User: The target is a DUF402 domain-containing protein from Actinomycetota.
Target sequence: MFPLGEDDHGLWLGAPDGTAVTRGTETPIRSPAFALLIPRSGWWTSVWNEATSDGTGFSFEVYADVCTPPERKGDVVDAIDLDLDVARHRDGSTILLDEDEFEDHRRAYAYPPRVVDQARAAAAELFGRVEDRLEPFGSTGERWLTRAVALG
Starting nanobody, numbered sequentially: QVQLVESGGGSVQPGGSLRLSCVVSGYTSRIVATGWFRQVPGKGLEWVSGIDVHTGTTYYADSVKGRFTISQDNAKNTVYLQMNSLKPEDTAMYYCAAGRARRGGLVEYDYWGKGTQVTVSS

Co-folded model of the target and the binder:
């Protein structure tokens, strides 16, 4: 992942098409080009994905993860995933994912009420902004994605 | 737990048709796509077609566009692959797969059926 730059929304990172992405100890997966926003504030991060031309899989055009506020520590960004995700399909429709899993984990792990309230508030705000294409979910993220595509 | 069972494979002559079925059970909210892959002995897996389970949007590999049609019947939890104008190069083991949404919006096909053989020969 390469730093692309920074704007009023936050820090933009990205990678060109064909970047290997690892989930835990599993076999790396090839990813289309993407841009990632680490916002200046808020309980989320978001990814913009290039449409694959020869892809082996489906991907969302926008995928926002609800997490604790990202903390930058040099080259590392720390955040705790809170299960809720807001995604926009290639046809433009927006969905909320894992609401049922969030409720199960909230009870099983005894999330502090403050964390629960913040996670739910972030998901609701993200859903509205992503659906309504309020910036950066309108044109800003797409412009940064274009820069990530140009890296390849 | 997610389980996938394919059926409908068989032998046909070139130009023939087959319809594959995949019954999916144990859906979770994380399942966002289903699709078909195929494998010719001695080659890697090839993605053939996929469908977004929420929107119904369909996707096809270039090698099958215009000849294959993927569809779903949510009342029956079944995904179909209608294969027309079959060619000898379509001969393969066909696998139904289900994909989960991952961080960053990628889809990983984590669940696989055992496959159904399609053979196209004179």
């Amino acid at each position: 992942m390469f730093p692309l730059g920074e704007d009023d929304h936050g820090l933009w990172l990205g990678a060109p098409d064909g970047t290997a992405v690892t989930r835990g100890t599993e076999t790396p997966i090839r990813s289309p080009a993407f841009a990632l926003l680490i916002p200046r504030s808020g309980w989320w991060t978001s990814v913009w994905n290039e449409a694959t031309s020869d892809g082996t899989g489906f991907s969302f055009e926008v995928y926002a993860d609800v997490c604790t506020p990202p903390e930058r520590k040099g080259d590392v960004v720390d955040a705790i995933d809170l299960d809720l995700d807001v995604a926009r399909h290639r046809d433009g429709s927006t969905i909320l994912l894992d609401e049922d899993e969030f409720e199960d984990h909230r009870r099983a792990y005894a999330y502090p009420p403050r964390v629960v309230d913040q996670a739910r508030a972030a998901a609701a705000e993200l859903f509205g902004r992503v659906e309504d294409r309020l910036e950066p979910f309108g044109s800003t993220g797409e412009r940064w994605l274009t820069r990530a595509v140009a890296l390849g | 737990q997610v389980q996938l069972v394919e059926s409908g494979g068989g032998s046909v002559q070139p130009g023939g048709s087959l319809r594959l079925s995949c019954v999916v059970s144990g859906y979770t909210s994380r399942i966002v796509a289903t699709g078909w892959f195929r494998q010719v002995p001695g080659k890697g897996l090839e993605w053939v077609s996929g469908i977004d389970v929420h929107t119904g949007t369909t996707y096809y590999a270039d090698s099958v566009k215009g000849r294959f049609t993927i569809s779903q019947d949510n009342a029956k939890n079944t995904v179909y692959l209608q294969m027309n104008s079959l060619k000898p190069e379509d001969t393969a083991m066909y696998y139904c797969a289900a994909g989960r949404a991952r961080r960053g919006g990628l889809v990983e096909y984590d669940y696989w059926g055992k496959g159904t053989q399609v053979t196209v020969s004179s």

Reply: All structures and binding outcomes here are predicted, not measured.

User: What does E108Y do to the nanobody?

Reply: E108, in CDR3, forms a salt bridge with target R23 and lies near the like-charged target E26. With tyrosine, predicted binding is reduced. The variant has no reliable placement on the target, so the lost charge and added bulk are only possible causes.

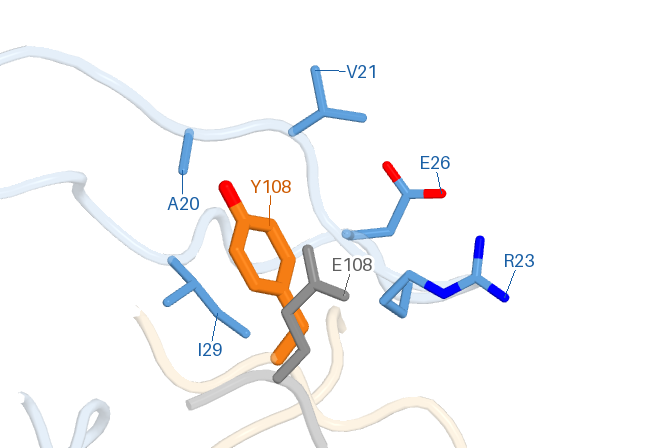
Mutation E108Y near target R23, E26 and I29, with the old side chain gray, the new one orange and target residues blue. Each close-up shows one of several predicted models, with close polar atoms joined by dashes; the description keeps to bonds found in a majority of the models.

User: What about V32R?

Reply: V32, in CDR1, rests against target F60. Computed binding goes down, again without a dependable pose. A long, charged side chain probably suits this aromatic surface poorly.

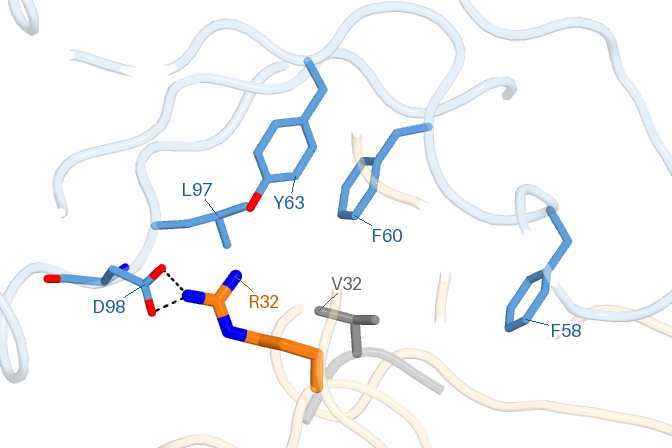
Mutation V32R with target F58, F60 and Y63.

User: And D52E?

Reply: D52, in CDR2, contacts target F58 and hydrogen-bonds to target H89. Predicted binding is improved, making this variant the current lead. E52 keeps the F58 contact but gives up the hydrogen bond, while binder S29 gains one to the backbone of target D98. The longer side chain may let the loops settle differently, though the contacts offer no clear explanation.

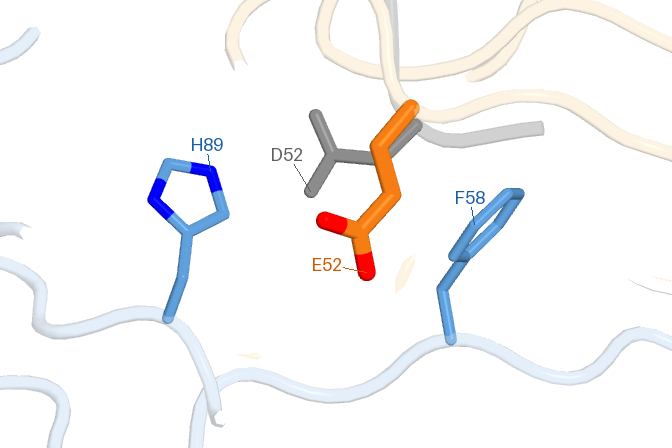
Mutation D52E with target F58 and H89.

User: How does A33L/T55A fare on that design?

Reply: A33, in CDR1, touches target F58, and T55, in CDR2, touches target H89. The pair brings a predicted gain, so the current lead now carries A33L/D52E/T55A.

Both new residues keep those partners. Binder V32 now reaches target F58, binder V107 reaches target F60, and framework W47 hydrogen-bonds to the backbone of target G55, although binder Y59 leaves F58. Better hydrophobic packing around the two phenylalanines is a plausible reason, but neither mutation can be credited alone.

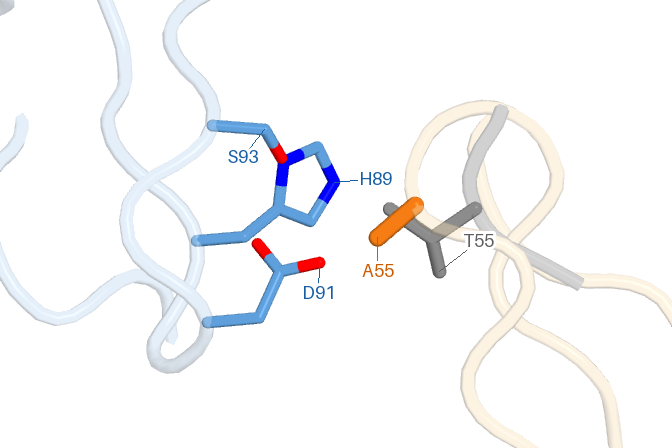
Mutation T55A with target H89, D91 and S93.

User: What happens with L33V?

Reply: L33 sits against target F58. With valine, predicted binding is weaker. V33 still touches F58, but binder W47 loses its hydrogen bond and binder A55 leaves target H89. Binder E52 meets H89 and comes near the like-charged target D91, which gains a hydrogen bond from binder T57. The shorter side chain may seat the neighboring loops less well.

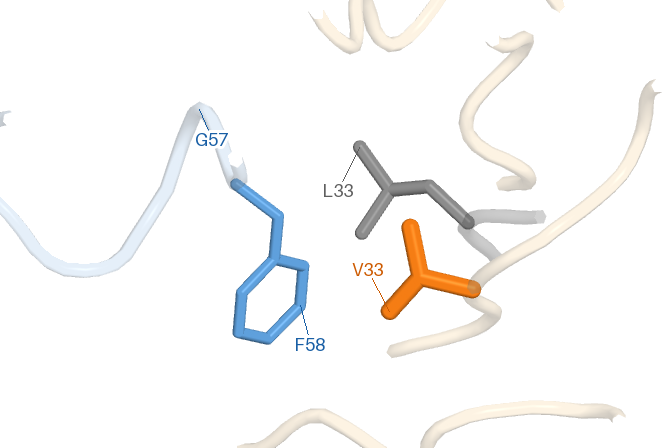
Mutation L33V with target G57 and F58.

User: And G104L/G105N?

Reply: These CDR3 glycines hydrogen-bond through their backbones, G104 to target N49 and G105 to the backbone of target F60. The variant is inferior to the current lead by the score.

Both bonds disappear. L104 only grazes target V21, F34, V47 and N49, while N105 contacts target S59. Binder H54 trades target I95 for H89, D91 and S93, and binder W47 loses its hydrogen bond. Added side chains may hinder the loop's close approach, though either mutation could be responsible.

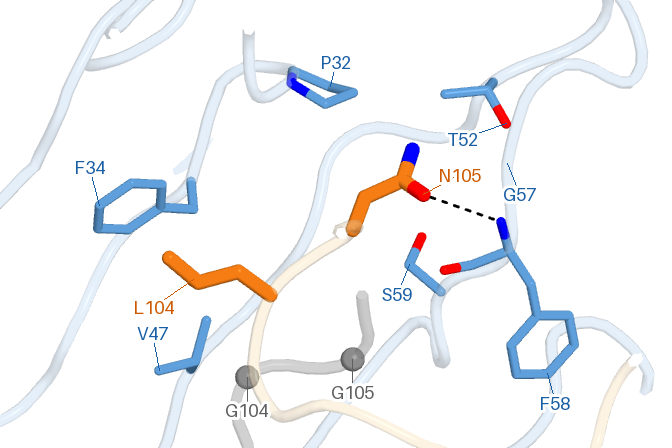
Mutations G104L/G105N with target F34, V47 and S59, the old binder overlaid on the new pose.

User: What does L33F do?

Reply: It replaces the leucine against target F58 with an aromatic ring. The result is a large predicted loss. F33 still touches F58, and binder E52 gains target H89, but binder V32 loses F58, V107 loses target F60, and W47 loses its hydrogen bond. The ring likely crowds its neighbors off the target.

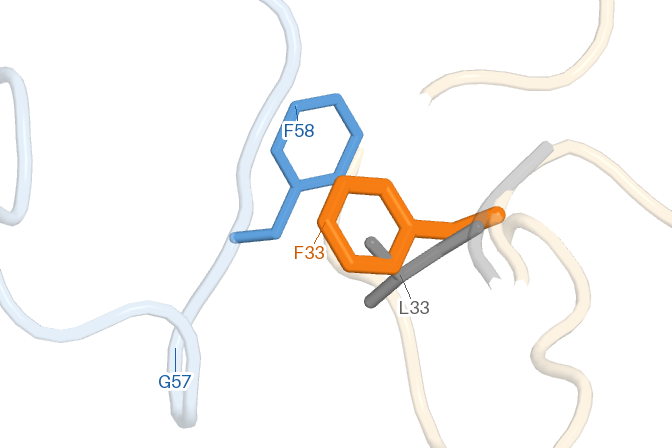
Mutation L33F with target G57 and F58.

User: And L33Y?

Reply: The same leucine, lying on target F58, becomes a ring bearing a hydroxyl. Predicted binding is much weaker, and no trustworthy pose emerges. Together with the phenylalanine result, this suggests too little room for an aromatic side chain.

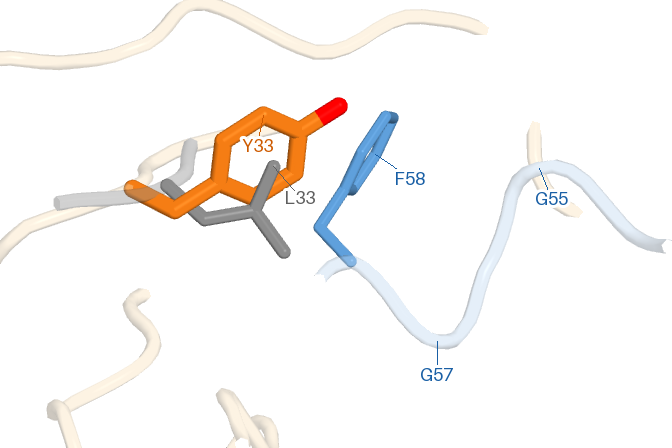
Mutation L33Y with target G55, G57 and F58.

User: How about R102W?

Reply: In the current lead, R102 of CDR3 forms a salt bridge with target E26 and leans on target I29. Predicted binding is essentially unchanged, and the mutation is not kept. W102 lies against target R23, which also gains a salt bridge with binder D110. The new interactions may roughly offset the lost ones.

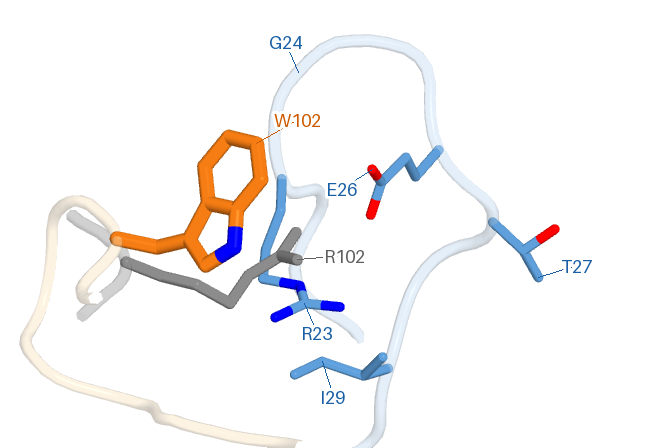
Mutation R102W with target R23, E26 and I29.

User: What comes of L33D/E108L?

Reply: L33 contacts target F58, and E108 in the current lead contacts target I29. Computed binding drops sharply. The new residues keep those partners, but binder V32 and E52 both lose F58, and A55 loses target H89. A carboxylate in a hydrophobic cluster is a likely cost, although its effect cannot be separated from that of E108L.

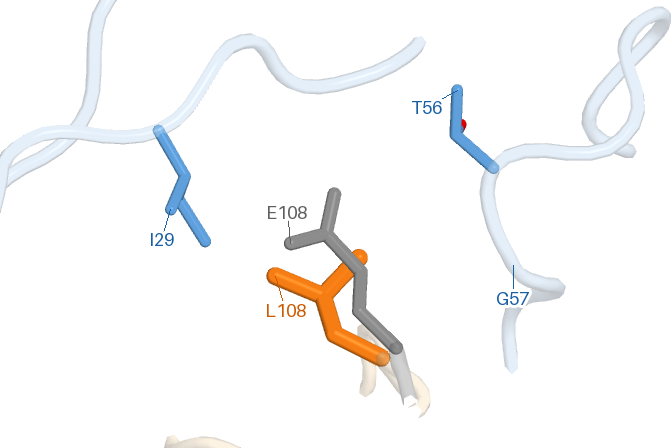
Mutation E108L with target I29, T56 and G57.

User: And V107L/E108G?

Reply: V107, in CDR3, nestles against target F58 and F60 and makes a backbone-to-backbone hydrogen bond with F58, while E108 touches target I29. Predicted binding is reduced.

L107 preserves the valine's interactions, but G108 leaves I29 and only brushes target T56. Binder Y59 gains F58 as V32 loses it, and binder R102 comes near the like-charged target R23. Glycine may loosen the loop, or leucine may crowd the cluster.

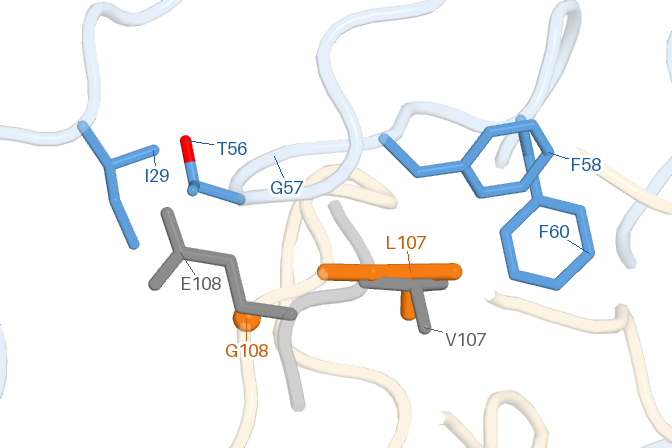
Mutations V107L/E108G with target I29, F58 and F60.

User: What about V32I/L33I?

Reply: V32 touches target F58 and F60, and L33 touches F58. By the score, this variant is far inferior. The isoleucines keep those partners, but the pose shifts. Binder W47 swaps its hydrogen bond for contact with target D54, A55 leaves target H89, and R102 loses its salt bridge, while binder Y59 gains F58. Shape seems to matter here as well as hydrophobicity, though neither mutation is isolated.

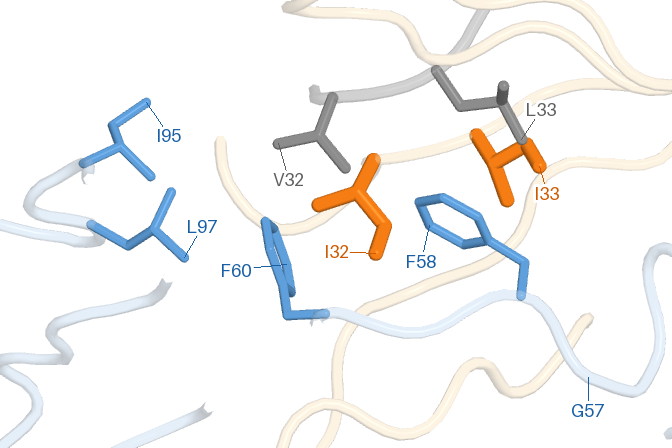
Mutations V32I/L33I with target G57, F58 and F60.

User: How does Y109M fare?

Reply: Y109, in CDR3, lies against target T56. Methionine gives a large predicted loss. It makes no lasting target contact, and binder V32 loses target F58, W47 loses its hydrogen bond, and R102 loses target I29. The tyrosine may brace CDR3 against the target's loop in a way a flexible side chain cannot.

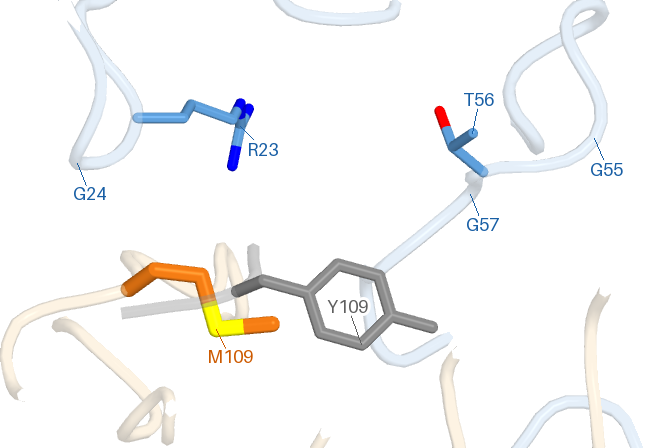
Mutation Y109M with target G55, T56 and G57.

User: And G104L/Y109F?

Reply: The backbone of G104 hydrogen-bonds to target N49, and Y109 contacts target T56. Predicted binding is greatly reduced.

L104 keeps the hydrogen bond and adds contact with target V21 and F34. F109 moves to target F58, as does binder W47, which loses its hydrogen bond. Binder V32 and E52 leave F58, with E52 now by target H89 and the like-charged D91. This reshuffling around F58 may outweigh the added packing, but either mutation could drive it.

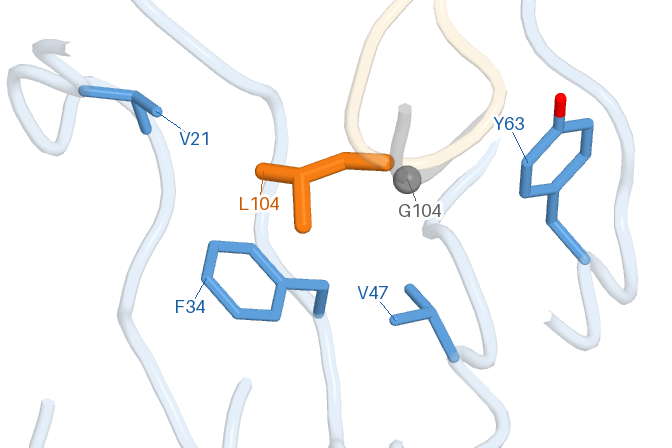
Mutation G104L with target V21, F34 and V47.

User: What does E108P do?

Reply: E108 rests against target I29. With proline, computed binding goes up substantially, and the variant becomes the current lead. P108 keeps the I29 contact, while binder L33 and Y109 both gain target G57. Proline restricts the backbone and may hold CDR3 in a shape that fits, an effect that tyrosine, leucine and glycine would not share.

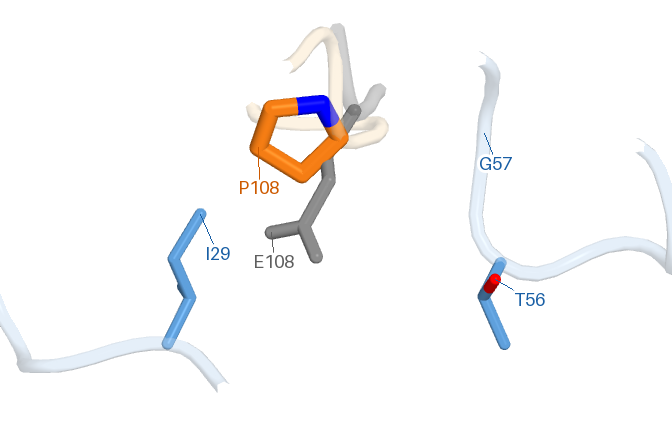
Mutation E108P with target I29, T56 and G57.

User: Which design is best overall?

Reply: The A33L/D52E/T55A/E108P variant, which has a confidently modelled interface and much stronger predicted binding than the start.
Final sequence: QVQLVESGGGSVQPGGSLRLSCVVSGYTSRIVLTGWFRQVPGKGLEWVSGIEVHAGTTYYADSVKGRFTISQDNAKNTVYLQMNSLKPEDTAMYYCAAGRARRGGLVPYDYWGKGTQVTVSS

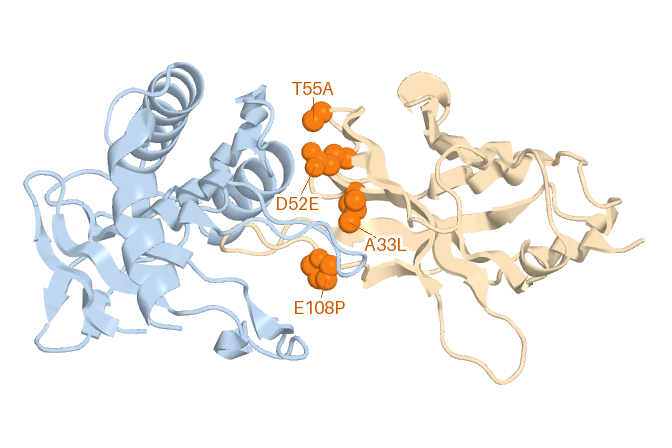
The whole final complex, with the target pale blue, the binder pale orange and side chains that differ from the start as orange spheres.

User: What does this target want from a binder?

Reply: The predictions favor closely fitted aliphatic side chains around target F58 and F60, supplied by binder V32, L33 and V107. In CDR3, they favor proline at 108 against target I29, tyrosine at 109 against target T56 and G57, and glycines at 104 and 105, whose backbones bond to target N49 and F60. In CDR2, glutamate is preferred to aspartate at 52, and A55, tried only together with L33, sits by target H89.

Binder R30 forms salt bridges with target D85 and D98, and binder R103 with target D81, though neither is varied here. Binder position 102 tolerates arginine or tryptophan.

The predictions argue against aromatic residues or valine at binder position 33, arginine at 32, tyrosine at 108 and methionine at 109. Aspartate or isoleucine at 33 and side chains at 104 or 105 also look unfavorable, on the less direct evidence of paired mutations.